# Mutating a minibinder against a bacterial TfoX C-terminal domain-containing protein

The target was a bacterial TfoX C-terminal domain-containing protein.

Target sequence: MLRKGFQDRTVVSQSKGKLRNIGPVSLKWLVEIGVESVSDLEQIGSVEAFCKVRAMGHNPSLNFLYALEGALLDIDWRELSLEECASLRKSVAGIK

Starting binder sequence: SNYAYFDQDPNFDNKFMEMVDERADRVGQLAKRPSGLPLAIALLERLLREIEARERRRGFSPGEREFAEAFARMAAREVEKEMARIAAAA

Co-folded model of the target and the binder:
Amino acid sequence: MLRKGFQDRTVVSQSKGKLRNIGPVSLKWLVEIGVESVSDLEQIGSVEAFCKVRAMGHNPSLNFLYALEGALLDIDWRELSLEECASLRKSVAGIK
Amino acid sequence: SNYAYFDQDPNFDNKFMEMVDERADRVGQLAKRPSGLPLAIALLERLLREIEARERRRGFSPGEREFAEAFARMAAREVEKEMARIAAAA
Repeated sequence: MLRKGFQDRTVVSQSKGKLRNIGPVSLKWLVEIGVESVSDLEQIGSVEAFCKVRAMGHNPSLNFLYALEGALLDIDWRELSLEECASLRKSVAGIK
Repeated sequence: SNYAYFDQDPNFDNKFMEMVDERADRVGQLAKRPSGLPLAIALLERLLREIEARERRRGFSPGEREFAEAFARMAAREVEKEMARIAAAA
């Protein structure tokens, strides 16, 4: 089953080619882990992408995590709820 | 474009922002508990003072400001929702 942001078929089915909320350095880090498109990010999810970037030795901020989730949902990350942000934060904290 | 985008900030104060994030989550949880609203309000006020003090001391990068403001707003919104619920029930 796809991530919850992908249950809306209009969001998941559409490859926009560009990742909303993501700047050039963040995009470079994503490319380094094999994420070059929204479709690639959809396959692994925001949590796994964040953790892979961290495992490479970068120090991604929680903004990066929330920006990735916002990109998947096609929203400004600041539209996430406290519950959604807490869930993401706890997910990455449980992975080393 | 018409929305801010995030890029990496090597000086982003992750420890401070994790505290903001965790405190905002706690405010929201307290606001929903029976008789938790006064504690949630007190915690929110303390969080706002900590954010303000940190900004005065060293300033925020644009990304840091966006983060702190977003979580403060999210926490305030949870308190406001509960205040409205209680007012409507009275």

All structures and effects on binding here are a prediction model's presumably reasonable guesses, not measurements.

## Helix 3 and the N-terminal loop

Trial 1 changed the binder's glycine 63 to glutamate and was predicted to bind more weakly than the starting design. Gly63, in helix 3, had no lasting contact with the target, and the glutamate only grazed the target's Asn63, while the binder's Glu18 settled against the target's Leu62. Placing a charge at the interface without a partner may have been the cost.

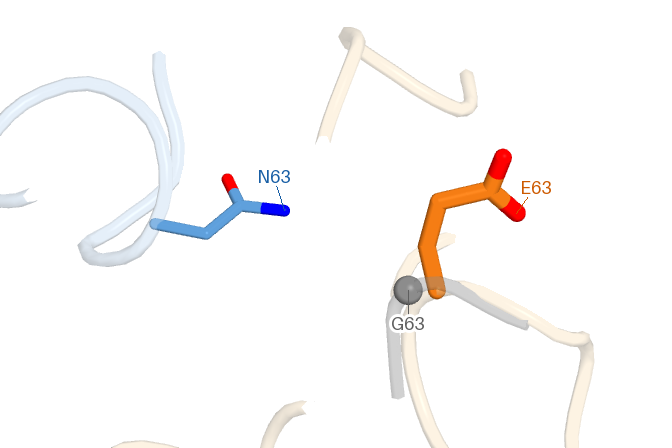
Glycine 63 to glutamate beside the target's Asn63, with the old side chain in gray, the new one in orange and target residues in blue. Each close-up shows one of several predicted models, with close polar atoms joined by dashes; the discussion ignores those that don't recur across predictions.

In trial 2, alanine 75 to lysine was computed to be strongly unfavorable. The alanine, also in helix 3, had just brushed the target's Leu82, and with lysine the model found no reliable placement for the binder. A long, charged side chain probably fitted poorly beside that hydrophobic surface.

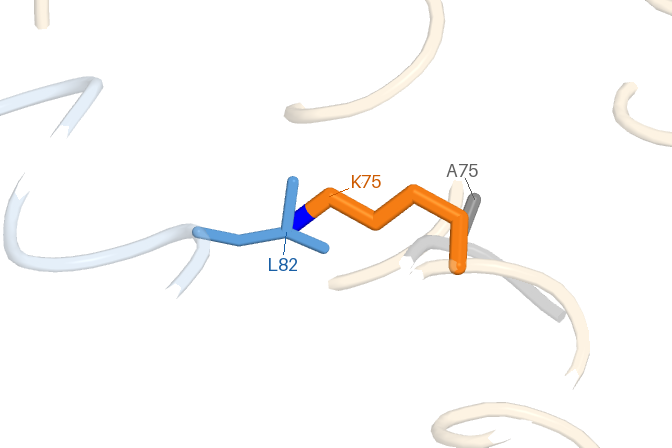
Alanine 75 to lysine near the target's Leu82, with the variant laid onto the earlier pose.

Trial 3 combined aspartate 7 to leucine with asparagine 14 to tyrosine, and was predicted to bind far more weakly. The binder's Asp7, in the N-terminal loop, had lain against the target's Gly23, Pro24 and Val25, hydrogen bonding to Ser26 and to the backbone of Val25 and Ser26. A carboxylate suits the exposed amides at the start of a helix, and leucine cannot make those bonds. However, the binder's Asn14, which had rested on the target's Ser61, changed too, and no dependable complex emerged to separate the effects.

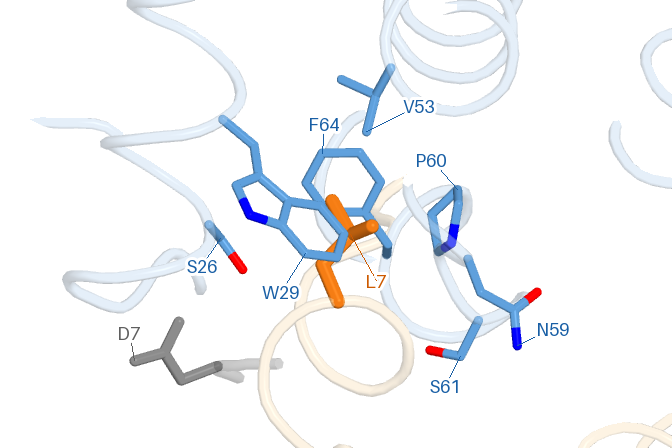
Aspartate 7 to leucine, laid onto the earlier pose, with target residues including Ser26, Trp29, Ser61 and Phe64.

Alanine 4 to arginine, glutamate 18 to arginine and alanine 75 to phenylalanine made up trial 4, which was computed to be very unfavorable. All had been marginal contacts: the binder's Ala4 with the target's Asn21 and Arg78, Glu18 with the target's Leu62, and Ala75 with the target's Leu82. The variant had no convincing docked position. Together with trial 2, this hinted at limited room at position 75, though the added positive charges could also have been responsible.

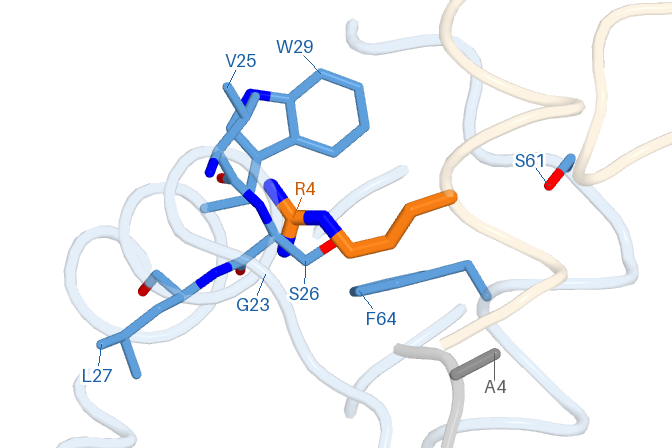
Alanine 4 to arginine, laid onto the earlier pose, with target residues including Gly23, Val25, Ser26 and Trp29.

Trial 5, phenylalanine 6 to tryptophan with glutamate 82 to glutamine, was predicted to bind more tightly and became the running best. The binder's Phe6 had made a backbone hydrogen bond to the target's Asn21 and leaned on Asn63, whereas tryptophan only skimmed Asn63. Binder position 82 had no steady contact before or after. The binder's Glu66 newly met the target's Trp77 and Arg78, so a small shift in seating may have helped, but neither mutation could be credited alone.

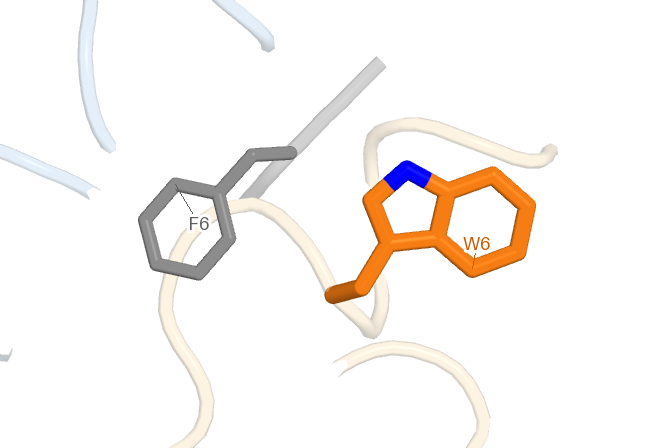
Phenylalanine 6 to tryptophan, with the old binder laid onto the new pose and no target residue near enough to draw.

## Helix 1 and the target's Tyr66 and Arg89

Trial 6 changed glutamine 8 to methionine, glutamate 18 to tyrosine and aspartate 21 to glycine. Predicted binding was much weaker, with no trustworthy pose. The binder's Gln8 had nestled against the target's Val25, Trp29 and Phe64 while hydrogen bonding to Ser61, and Glu18 had touched the target's Leu62. The binder's Asp21 had hydrogen bonded to the target's Tyr66 and formed a salt bridge with Arg89. Losing polar anchors at both sites was a plausible cause, and glycine may also have loosened helix 1.

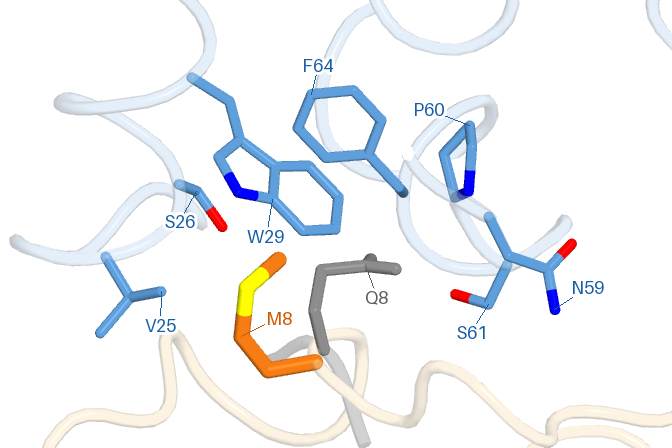
Glutamine 8 to methionine among target residues including Val25, Trp29, Ser61 and Phe64.

The mutations of trial 7, glutamate 18 to aspartate, aspartate 21 to arginine and phenylalanine 71 to leucine, were computed to be highly unfavorable. The model could not settle on a complex. Arginine at binder position 21 would have faced the like charge of the target's Arg89, and the shorter aspartate at 18 might not have reached the target's Leu62. Leucine would also have offered less surface than the binder's Phe71, which had sat among the target's Tyr66, Trp77, Leu82 and Cys85.

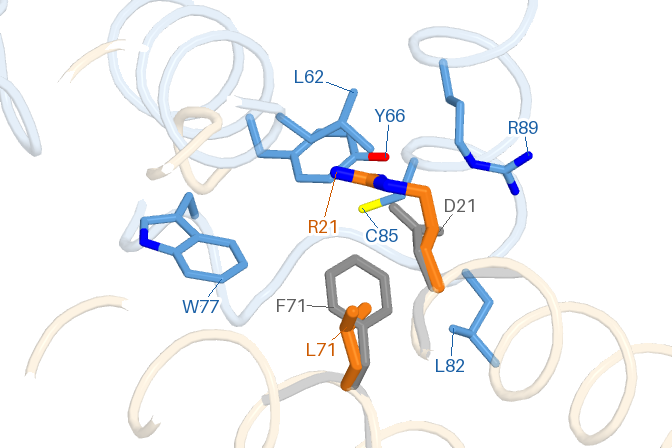
Aspartate 21 to arginine and phenylalanine 71 to leucine, laid onto the earlier pose, with target residues including Tyr66, Trp77, Leu82 and Arg89.

In trial 8, aspartate 21 to alanine with glutamate 78 to aspartate was predicted to bind far more weakly, again without a credible pose. The binder's Glu78 had only glanced off the target's Leu82, so suspicion fell mainly on losing Asp21's bonds to the target's Tyr66 and Arg89. Alanine favors helices, which suggested that the missing carboxylate mattered more than helix stability.

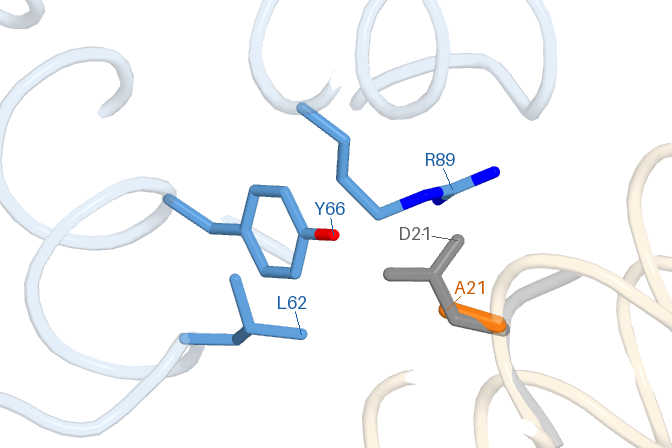
Aspartate 21 to alanine near the target's Leu62, Tyr66 and Arg89.

## Helix 2 and the rim

With leucine 43 to alanine, trial 9 was predicted to bind more tightly and became the running best. Neither side chain, in the binder's helix 2, made steady contact with the target, and the binder's Glu66 lost its contact with the target's Trp77. The contacts did not explain the gain.

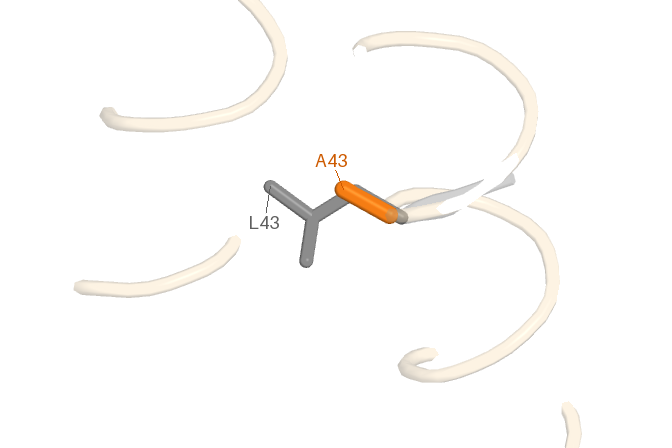
Leucine 43 to alanine, with no target residue near enough to draw.

Trial 10, lysine 32 to arginine, left predicted binding essentially unchanged and was not kept. The binder's Lys32 had only just reached the target's Glu83, while arginine lay against it and formed a salt bridge. Such a pair may be worth little where water competes for both charges.

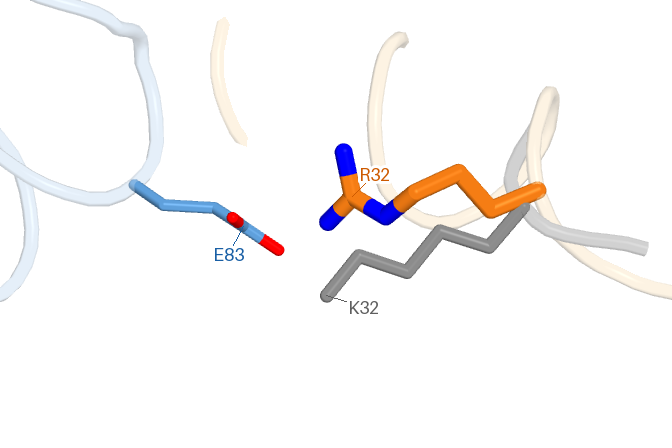
Lysine 32 to arginine beside the target's Glu83.

## The surface around the target's Trp77

Trial 11 paired asparagine 14 to glutamine with phenylalanine 71 to lysine and was computed to be severely unfavorable, leaving the binder's placement uncertain. Glutamine was a conservative change beside the target's Ser61. The likelier cause was lysine, which would have put a charge where the binder's aromatic ring had met the target's Tyr66, Trp77, Leu82 and Cys85.

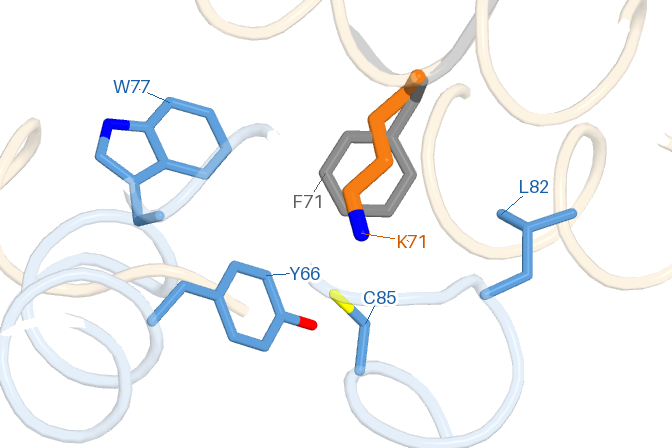
Phenylalanine 71 to lysine, laid onto the earlier pose, among the target's Tyr66, Trp77, Leu82 and Cys85.

Alanine 70 to glycine, in trial 12, was predicted to bind more weakly. The binder's Ala70 had fitted against the target's Trp77 and Arg78, which glycine scarcely reached. The binder's Met74 picked up contact with Trp77, but its Gln8 lost the target's Phe64. In this background, the missing methyl group apparently went uncompensated.

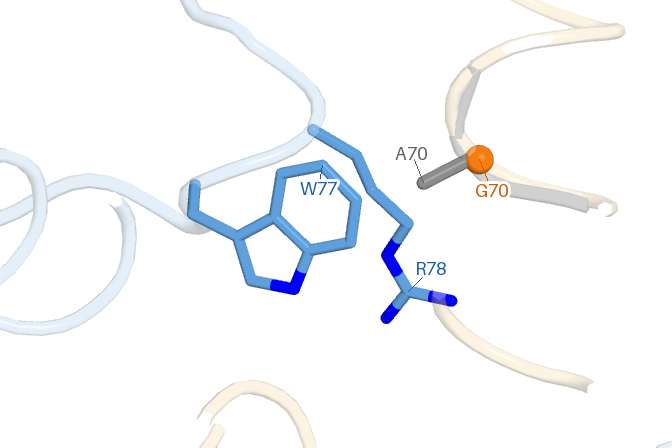
Alanine 70 to glycine by the target's Trp77 and Arg78, with the old binder laid onto the new pose.

Trial 13 introduced glutamate 22 to leucine, glutamate 66 to arginine and phenylalanine 67 to methionine, and was predicted to bind much more weakly. The binder's Leu22 made fuller contact with the target's Arg89 than glutamate had, but Arg66 replaced a salt bridge to the target's Arg78 with like charges close together. The binder's Met67 kept the target's Asn63 and Trp77 but lost Leu62 and Tyr66, which phenylalanine had covered. Both repulsion and thinner packing probably contributed.

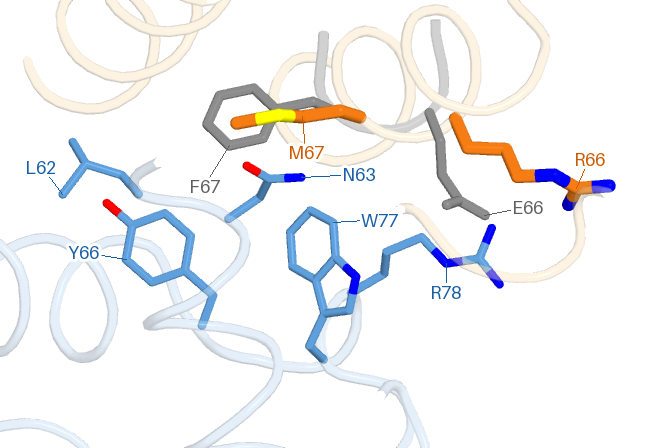
Phenylalanine 67 to methionine and glutamate 66 to arginine, with the target's Leu62, Asn63, Tyr66, Trp77 and Arg78.

## The target's Ser26, Ser61 and hydrophobic patch

Trial 14, tyrosine 5 to leucine with aspartate 7 to threonine, was computed to be unfavorable. Binder position 5 had no stable contact with either side chain. The binder's Thr7 kept the hydrogen bond to the target's Ser26 and added contacts with Asn63 and Phe64. Elsewhere, the binder's Phe12 and Asp25 gained the target's Asn63 and Ala86 respectively, while Gln8 lost Phe64. A neutral hydroxyl may have suited the helix start less well than a carboxylate, although the two mutations were not separated.

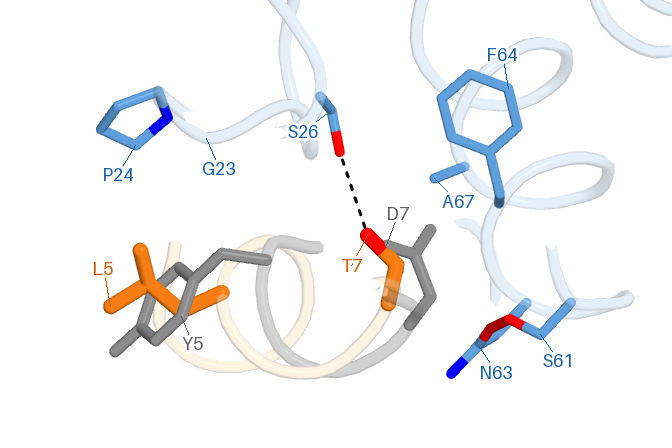
Aspartate 7 to threonine and tyrosine 5 to leucine, with target residues including Ser26, Asn63 and Phe64.

For trial 15, asparagine 14 to glutamine with lysine 81 to leucine, predicted binding was about the same, and the running best stood. The binder's Gln14 stayed on the target's Ser61 and added a hydrogen bond to the backbone of Asn59, while position 81 remained out of contact. The binder's Tyr5 gained the target's Asn21, and Gln8 lost the target's Phe64. This apparent tolerance of glutamine pointed further toward Lys71 as the problem in trial 11.

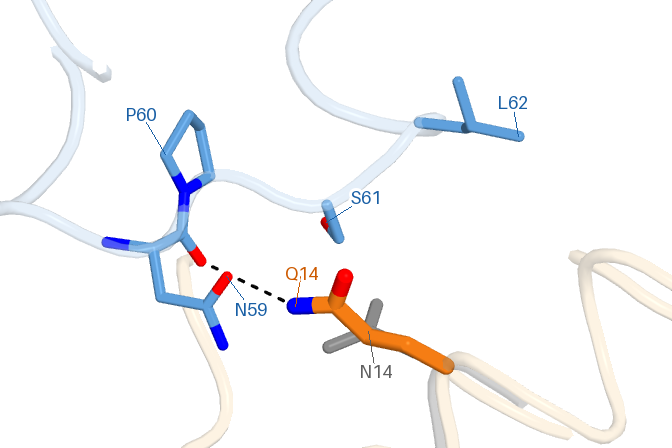
Asparagine 14 to glutamine beside the target's Asn59, Pro60, Ser61 and Leu62.

Trial 16 brought together asparagine 14 to histidine, glycine 63 to glutamate and alanine 70 to glycine. It was predicted to bind more tightly and became the running best. The binder's His14 kept contact with the target's Ser61 and also lay against Asn59, hydrogen bonding to it. The binder's Glu63 now had a hydrogen-bond partner in the target's Ser61 and rested on Asn63. Gly70 again hardly met the target's Trp77 and Arg78. The binder's Glu66 traded its salt bridge to that arginine for a hydrogen bond to Trp77, and Met74 also left the arginine.

Glu63 and Gly70 had each been computed to be unfavorable alone, in earlier backgrounds. Histidine may have outweighed them, or the combination may have reseated helix 3, but no variant isolated its effect.

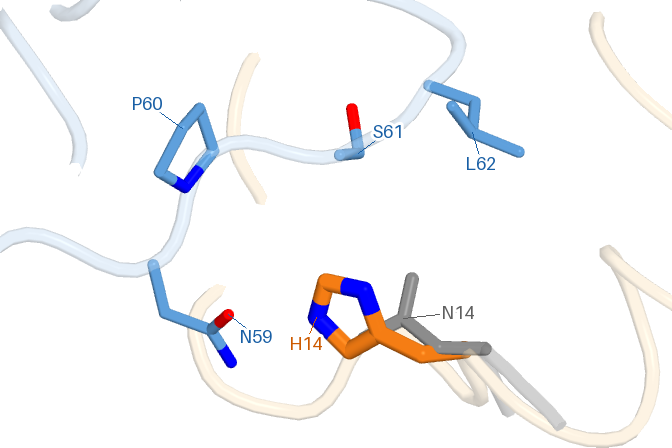
Asparagine 14 to histidine beside the target's Asn59, Pro60, Ser61 and Leu62.

In trial 17, phenylalanine 71 to methionine was predicted to bind more weakly. The binder's Met71 held the target's Tyr66 and Trp77 but lost Leu82 and Cys85. New contacts from the binder's Phe67 and Met74 to the target's Trp77, and from Met74 to Arg78, did not make up for this. With the leucine and lysine variants, this suggested that the site needed a broad hydrophobic ring.

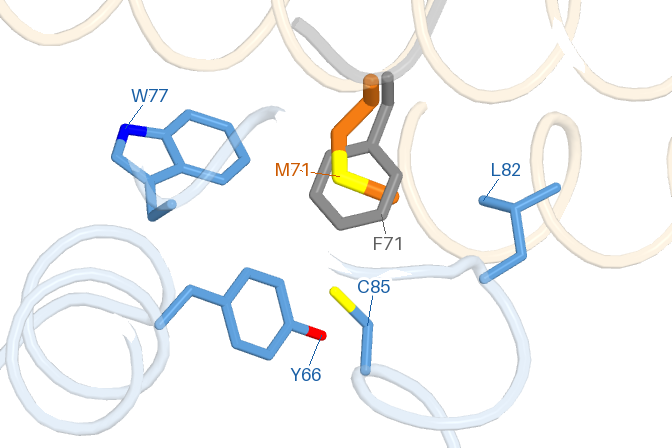
Phenylalanine 71 to methionine among the target's Tyr66, Trp77, Leu82 and Cys85.

## What the target wants from a binder

The best design came from trial 16 and carried Trp6, His14, Ala43, Glu63, Gly70 and Gln82. It was predicted to bind far more tightly than the starting design, with a confidently modelled interface.

Final binder sequence: SNYAYWDQDPNFDHKFMEMVDERADRVGQLAKRPSGLPLAIAALERLLREIEARERRRGFSPEEREFAEGFARMAAREVEKQMARIAAAA

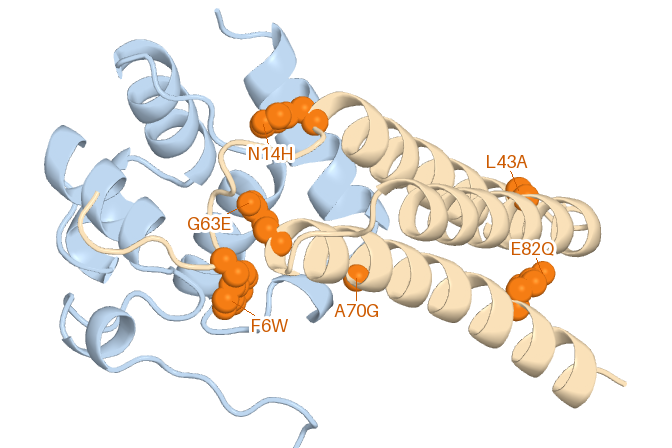
The final complex, with the target in pale blue, the binder in pale orange and the side chains that differ from the start as orange spheres.

The predictions favored an aromatic center, with the binder's Phe71 against the target's Tyr66, Trp77, Leu82 and Cys85, and its Phe67 against the target's Leu62, Asn63 and Tyr66. Around it they favored polar anchors: the binder's Asp21 for the target's Tyr66 and Arg89, Asp7 for the target's Ser26, and Gln8 for the target's Val25, Trp29 and Ser61. Hydrogen-bonding residues at binder positions 14 and 63 suited the target's Asn59–Ser61 loop in the final combination, as Glu66 suited the target's Trp77. Of these positions, the case for Phe71 was the most direct, since the evidence for the others came mostly from combined mutations.

The predictions argued against large side chains at binder position 75, smaller or charged ones at 71, losing the carboxylates at 7 and 21, and positive charges facing the target's Arg78 or Arg89. Added contacts at the rim did not by themselves improve predicted binding, and the value of a mutation could depend on the changes that accompanied it.